Side-chain substitutions in a minibinder against a pithovirus ankyrin repeat protein

The target was an ankyrin repeat protein from pithoviruses.

Target sequence: METLRKHLSRDTSLYVLEFLINGKADDYISFTLDDIKALKNKITRWGSCLEHAIKIGDMEIIHYVEKYLLDAFLWKDCMKDAADVNNLDLVKYCESRAIMLTKKKKLDSKEWLFCVWHAASRGHLDIVEYAWSRGAKCSAICMYEASWGGYLDVVKYAESVGAINFGECIEVASERGHLNVIKRFWKKCNNMDLREQCRHNAESRDYEEMLEYIELHYYGHYSSF

Starting binder: SEELDEAILEAVDENHPDFRRRQRENGFFRRMSDEFKKEFLREVLRYFYDDDDDIEEWLRSIM

Predicted starting complex, target first:
């Protein structure tokens, strides 16, 4: 796709780019600020331009596109794209634009959902911590996603802010081979059917160290007394 | 339930496109309780909808 410009006239290249931007193409489109300016009267899906610009961190394109995006929902939705590329400054920028357009003092806790989800799934603790400082409250999803990825620092943070879905977390960790998460939560989960499922997962996937840990601690609990 | 799994996948397809693939490859929902799945879906729906009555209607459409 990057060779398209080398083989086509400028007008033909712009026509193809217009189709990709306005269509439902999932491809990672390469475009410049000059391309967007040339197409400004033909673009109908400005959100696609913003998402792309955020993924590459191009502030010139972001500032140009924002003149056409007065929808607070699109800005708050792009926080997840900034989280995917571990760009906390862009998370803050999207938050600021969304707040300005809604004339509220901050985003509601629910509006952080996908930003936290994407950050936790990739282990970006600083973005998770920032979201919490701003009112995010999706600790269970955060802990679950971090457990699936084996990101113990995010797992510990989610626990510290109230997540208690220990059983779900050890189950996905047993499927994924994350012994660090198993060790963290094993004694907090008293569901013996789930513990047996974790043992089976470790055995069937040949996670030898995990199986040894589970068998040694099979009956271990945090005692209530 | 399979209906609840599909509802969650459909609700998040646009915002987390990798999630359906993860379920297909790893059985992501396999050990989640239906109670946890319902709360998870409610959180997703609250992201898109401001009105609890709209959320209730959406939940009724999938049982």
């Amino acid at each position: 796709m990057e060779t398209l410009r080398k083989h086509l006239s400028r007008d033909t290249s712009l026509y193809v780019l217009e189709f990709l931007i306005n269509g439902k193409a999932d491809d990672y489109i390469s475009f410049t600020l000059d391309d967007i300016k040339a197409l400004k009267n033909k673009i109908t899906r400005w959100g696609s331009c913003l998402e792309h610009a955020i993924k590459i961190g191009d502030m010139e394109i972001i500032h140009y596109v924002e003149k056409y995006l007065l929808d607070a929902f699109l800005w708050k939705d792009c926080m997840k794209d900034a989280a995917d590329v571990n760009n906390l400054d862009l998370v803050k920028y999207c938050e600021s634009r969304a707040i300005m357009l809604t004339k509220k003092k901050k985003l509601d806790s629910k509006e952080w959902l996908f930003c936290v989800w994407h950050a936790a799934s990739r282990g970006h603790l600083d973005i998770v911590e920032y979201a919490w400082s701003r009112g995010a409250k999706c600790s269970a999803i955060c802990m679950y996603e971090a457990s699936w990825g084996g990101y113990l620092d995010v797992v510990k943070y989610a626990e510290s802010v109230g997540a208690i879905n220990f059983g779900e977390c050890i189950e996905v960790a047993s499927e994924r081979g994350h012994l660090n998460v198993i060790k963290r939560f094993w004694k907090k989960c008293n569901n013996m059917d789930l513990r047996e499922q974790c043992r089976h997962n470790a055995e069937s996937r040949d996670y030898e160290e995990m199986l040894e840990y589970i068998e040694l601690h099979y009956y271990g609990h945090y005692s209530s007394f | 339930s399979e209906e609840l799994d599909e509802a969650i996948l459909e609700a998040v397809d646009e915002n987390h496109p990798d999630f359906r693939r993860r379920q297909r490859e790893n059985g992501f929902f396999r050990r989640m309780s239906d109670e946890f799945k319902k709360e998870f879906l409610r959180e997703v729906l609250r992201y898109f909808y401001d009105d609890d009555d709209d959320i209730e209607e959406w939940l009724r459409s999938i049982m």

All structures and outcomes here were computed rather than measured, so every effect on binding is a prediction.

1. Asn15His ranked higher than the starting design and became the running best. In the binder's first helix, histidine kept asparagine's hydrogen bond to target Asp77 and also packed against that residue. A backbone hydrogen bond to target His118 disappeared, and binder His16 took over the contacts with target Lys80 and Phe114. A polar ring may have suited Asp77 by combining hydrogen bonding with a broader surface.

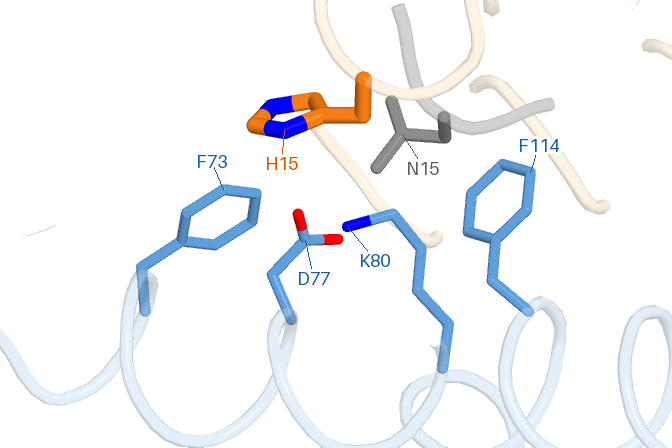
Asn15His beside target Phe73, Asp77, Lys80 and Phe114, with the old side chain gray, the new one orange and target residues blue. Only one of the repeated predictions is pictured each time, with dashes for its possible hydrogen bonds; the discussion ignores those that don't recur across predictions.

2. Asn26Phe was expected to give a weaker binder and was dropped. The asparagine, in helix 2, had rested against target Trp148, whereas phenylalanine lay against target Arg176 and Arg205. Binder Phe28 also lost touch with target Glu145. The new contacts apparently did not repay those given up.

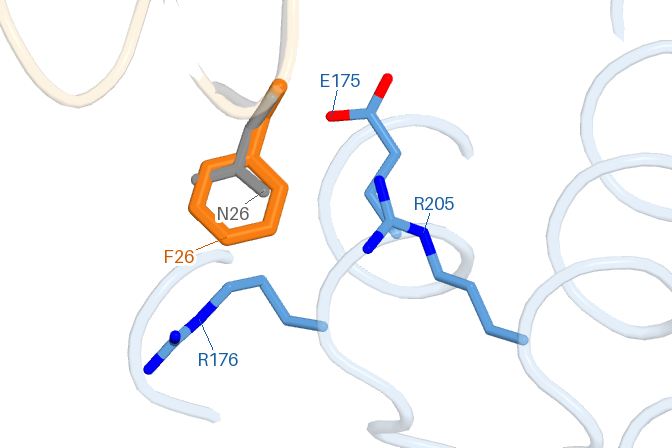
Asn26Phe near target Glu175, Arg176 and Arg205, with the old binder laid onto the new pose.

3. With His15Leu the candidate ranked lower, so histidine stayed. Leucine still touched target Asp77 but could not hydrogen-bond to it. Placing a hydrocarbon beside that carboxylate probably cost more than was gained from a new salt bridge between binder Glu14 and target Lys24.

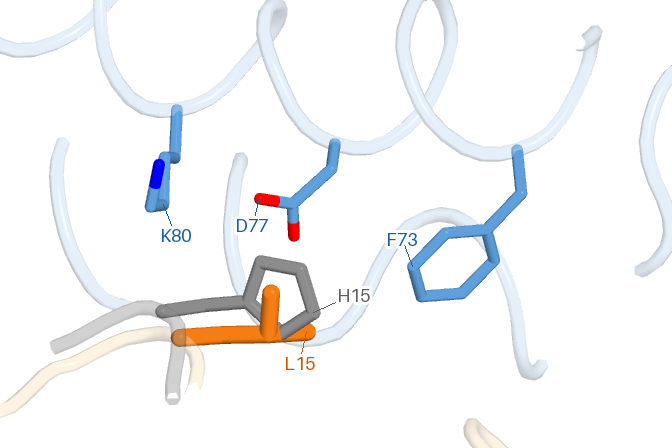
His15Leu with target Phe73, Asp77 and Lys80.

4. Pro17Ala ranked below the running best. The proline, in helix 2, had only grazed target Asp26, and alanine made no lasting contact. Binder Phe28 reached target Trp117, while binder Tyr47 left target Lys76. These changes did not clearly explain the result, though proline's rigidity may have helped shape the backbone.

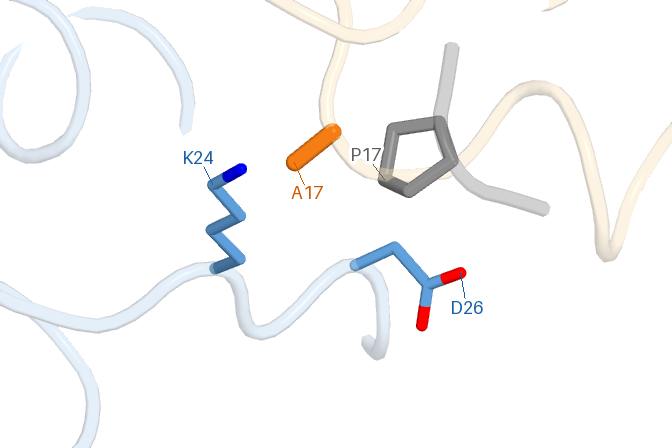
Pro17Ala near target Lys24 and Asp26.

5. A weaker binder was predicted for Phe28Arg. From the loop between helices 2 and 3, phenylalanine had packed against target Tyr144, Glu145 and Trp148, with a backbone hydrogen bond to Tyr144. Arginine kept Trp148 and formed a salt bridge with Glu145, but lost Tyr144 entirely. The charge pair seemed a poor exchange for a ring fitted against this largely aromatic patch.

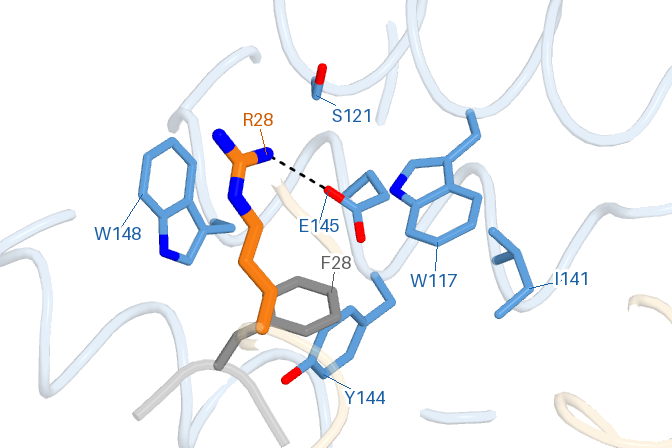
Phe28Arg among target Trp117, Ser121, Ile141, Tyr144, Glu145 and Trp148.

6. Ser33Tyr ranked far lower. Serine, in the same binder loop, had hydrogen-bonded to target Glu168. The candidate could not be placed reliably on the target, so the tyrosine's contacts were unknown. Its ring may have been too bulky for a site that accommodated a small hydroxyl side chain.

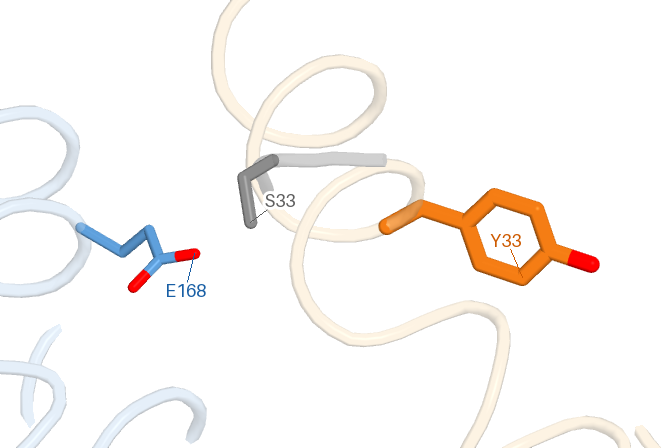
Ser33Tyr beside target Glu168, with the variant laid onto the earlier design's pose.

7. The Val12Leu candidate was expected to bind more weakly. Both side chains reached from helix 1 to target Phe114 and Trp117, but distant contacts shifted: binder Arg22 replaced binder Asn26 on target Trp148, and binder Phe36 traded target Ala140 for Asn165. Leucine's extra length may have changed how the whole binder sat without gaining a local partner.

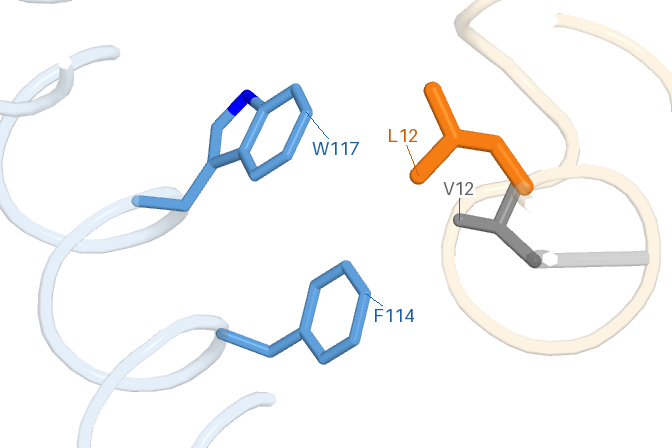
Val12Leu against target Phe114 and Trp117.

8. Pro17Glu/Tyr47Met ranked far below the running best, and no dependable binding arrangement emerged. Binder Pro17 had scarcely met the target, but Tyr47 in helix 3 had packed against target Phe73, Lys76, Asp77, Glu111, Leu113 and Phe114 and hydrogen-bonded to Asp77. Losing its ring and hydroxyl was a plausible cause, as was replacing proline with an acid near target Asp26. The effects could not be separated.

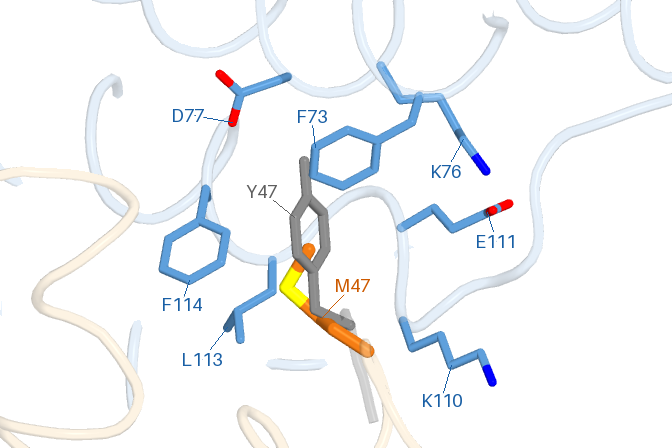
Tyr47Met among target Phe73, Lys76, Asp77, Lys110, Glu111, Leu113 and Phe114.

9. Arg30Ser was expected to be a stronger binder and was carried forward. This loop arginine had formed a salt bridge with target Glu175, but also sat near the positive charge of target Arg205. Serine had no persistent target contact, so relief from repulsion may have outweighed the lost bridge. Meanwhile, binder His15 took target Lys80 and Phe114 back from binder His16 and gained a backbone hydrogen bond to target His118.

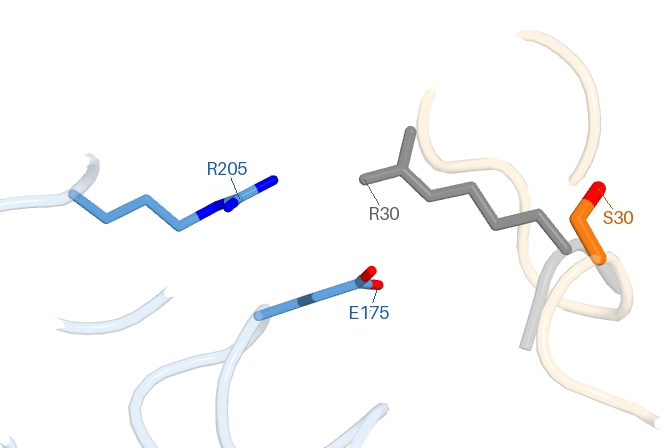
Arg30Ser near target Glu175 and Arg205.

10. Phe36Met gave a candidate predicted to be a far weaker binder. The phenylalanine, in helix 3, had lain against target Ala140, Tyr144 and Glu168. With methionine the binder's placement was too uncertain to read contacts, which suggested that a flexible chain could not replace the broad, rigid ring as an anchor.

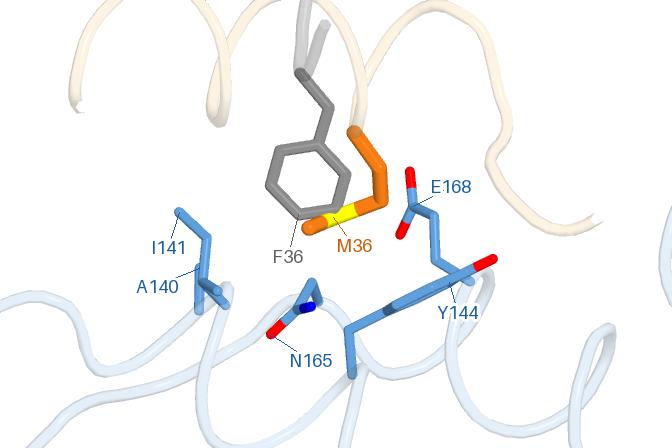
Phe36Met with target Ala140, Ile141, Tyr144, Asn165 and Glu168.

11. Phe19Leu ranked higher and joined the running best. Like phenylalanine, leucine reached from helix 2 to target Trp117, and the only added contact was binder His15 packing against target Asp77. The smaller hydrophobic side chain may have let the binder settle more comfortably, although the contacts offered little explanation.

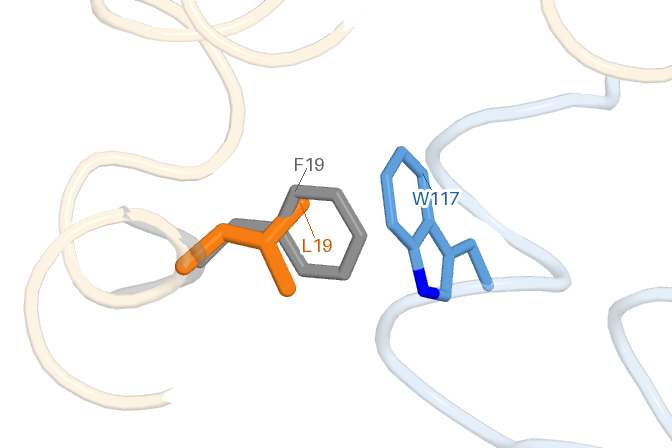
Phe19Leu beside target Trp117.

12. Ser33Thr left the ranking about level, and serine was retained. Threonine preserved the hydrogen bond to target Glu168 and added some packing there, to no evident benefit. Together with the tyrosine result, this suggested that the position suited a small side chain bearing a hydroxyl.

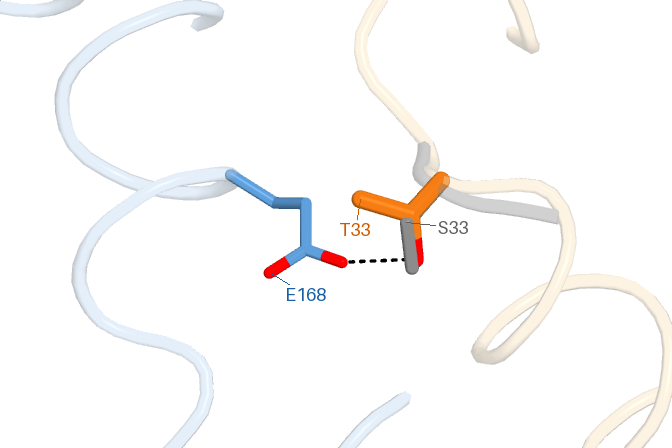
Ser33Thr beside target Glu168.

13. For His15Gly/Tyr49Arg, the expectation was a weaker binder. Glycine kept the backbone hydrogen bond to target His118 but lost histidine's contacts with target Asp77, Lys80 and Phe114. In the loop after helix 3, binder Arg49 made a backbone hydrogen bond to target Lys110, which tyrosine had only brushed. Removing histidine in favor of a poor helix former was the likelier cause, but neither substitution was tested alone.

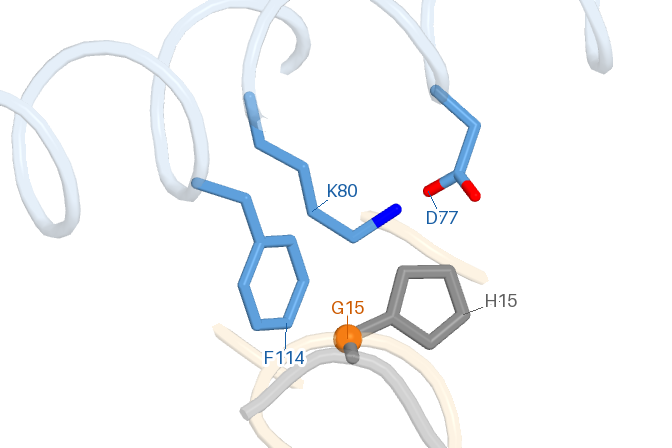
His15Gly with target Asp77, Lys80 and Phe114.

14. Phe28Ile ranked lower, leaving the running best unchanged. Isoleucine held on to target Trp148 but gave up Tyr144 and Glu145, including the backbone hydrogen bond to Tyr144. Gains elsewhere, among them a hydrogen bond from binder His16 to target Trp117, apparently did not compensate in this setting.

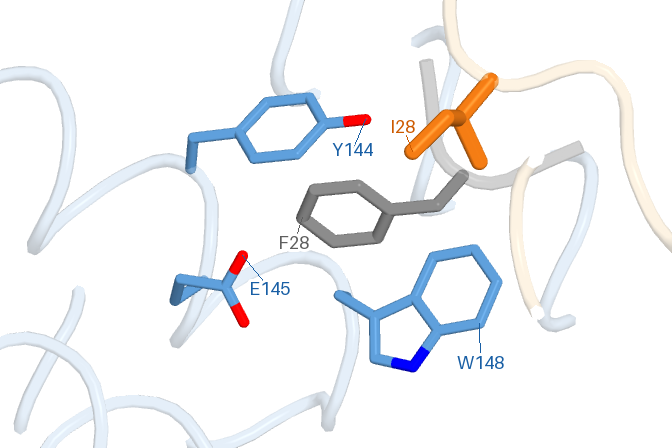
Phe28Ile near target Tyr144, Glu145 and Trp148.

15. Asn26Phe, now made in a binder carrying Ser30 and Leu19, ranked about the same as the running best and was not kept. This time phenylalanine stayed against target Trp148, as asparagine had. That fitted the idea that leaving Trp148 had contributed to the penalty in candidate 2, while the larger ring brought no advantage of its own.

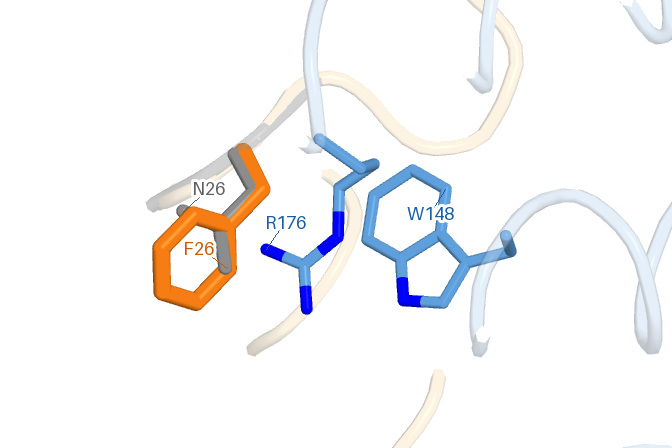
Asn26Phe with target Trp148 and Arg176.

16. Phe28Ile/Phe40Met was expected to be a stronger binder, and both substitutions were adopted. Binder Ile28 again touched only target Trp148. In helix 3, Met40 kept phenylalanine's contact with target Trp117 but released target Ile141, while binder Glu43 packed against Ile141 and target Leu113. Because Phe28Ile alone had ranked lower against the same running best, Phe40Met made the difference in this pairing, perhaps because its flexible chain eased the fit. Whether it would have helped alongside Phe28 was untested.

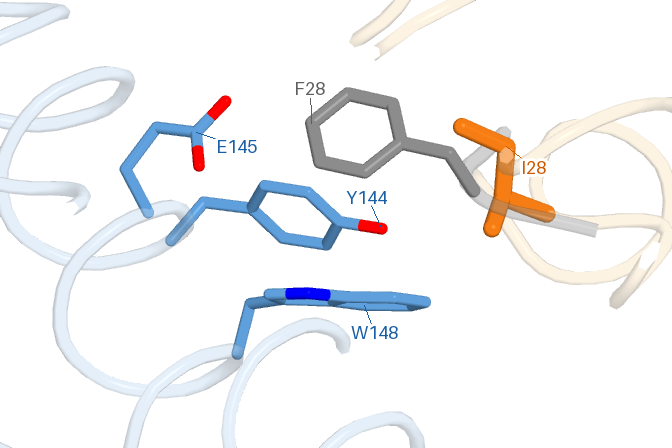
The Phe28Ile substitution of this pair, with target Tyr144, Glu145 and Trp148.

17. The Tyr47Ile candidate ranked lower. Isoleucine retained target Leu113 and Phe114 but lost Phe73, Glu111 and the hydrogen bond to Asp77. Nearby, binder Phe48 left target Phe114, and binder Tyr49 lost a backbone hydrogen bond to target Lys110. Hydrophobicity alone seemed insufficient at a site that used both tyrosine's reach and its hydroxyl.

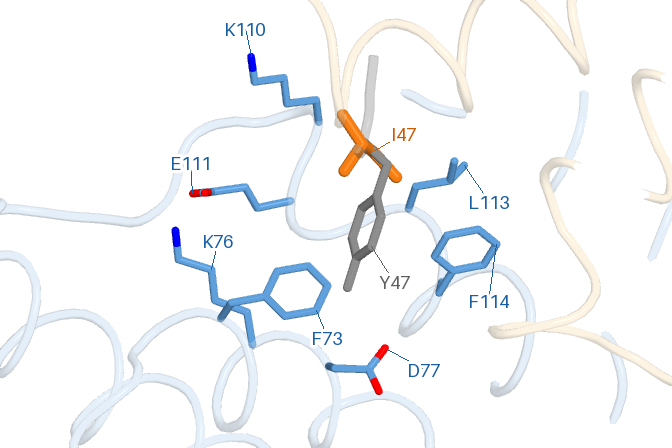
Tyr47Ile among target Phe73, Lys76, Asp77, Lys110, Glu111, Leu113 and Phe114.

18. Arg31Lys left predicted binding essentially unchanged, so arginine stayed. This loop arginine had formed salt bridges with target Glu171 and Glu175. Lysine bridged to Glu175 and still lay against Glu171, while binder Met32 gained contact with target Glu168. Either positive side chain appeared to suit this acidic patch.

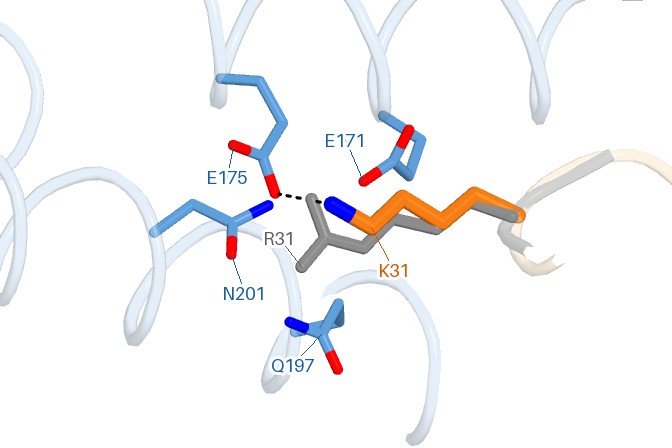
Arg31Lys near target Glu171, Glu175, Gln197 and Asn201.

The best design overall was candidate 16, carrying Asn15His/Phe19Leu/Phe28Ile/Arg30Ser/Phe40Met. It ranked far higher than the starting design, and its interface was predicted with confidence.

Final binder: SEELDEAILEAVDEHHPDLRRRQRENGIFSRMSDEFKKEMLREVLRYFYDDDDDIEEWLRSIM

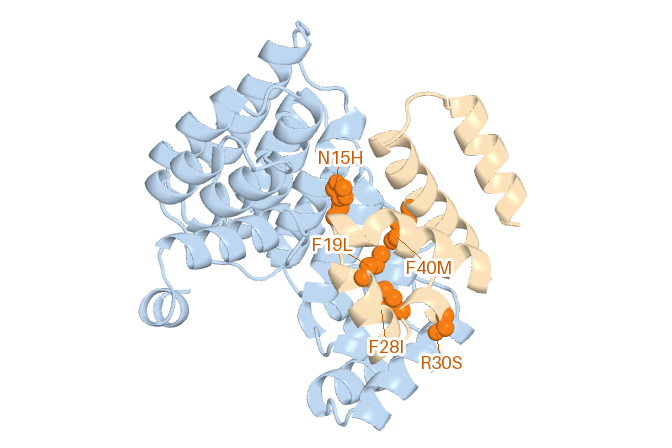
The whole final complex, with the target pale blue, the binder pale orange and side chains that differ from the start shown as orange spheres.

The predictions favored a binder that covered target Phe114 and Trp117 with hydrophobic side chains of moderate size: valine at binder position 12, leucine at 19 and methionine at 40, the last tested only with Ile28. Near target Asp77 they favored rings able to hydrogen-bond, namely binder His15 and Tyr47. Around target Tyr144 and Glu168 they favored phenylalanine at binder position 36 and serine or threonine at 33. Binder Arg22, Asn26 and Ile28 covered target Trp148, and either arginine or lysine at binder position 31 suited target Glu171 and Glu175.

On the binder, the predictions argued against extra length at 12, a bulky ring at 33, arginine at 28 or at 30 beside target Arg205, and replacing the rings at 15, 36 and 47 with aliphatic chains. Pro17 was best kept despite its slight contact, and Phe28 was worth replacing only when Met40 accompanied the isoleucine.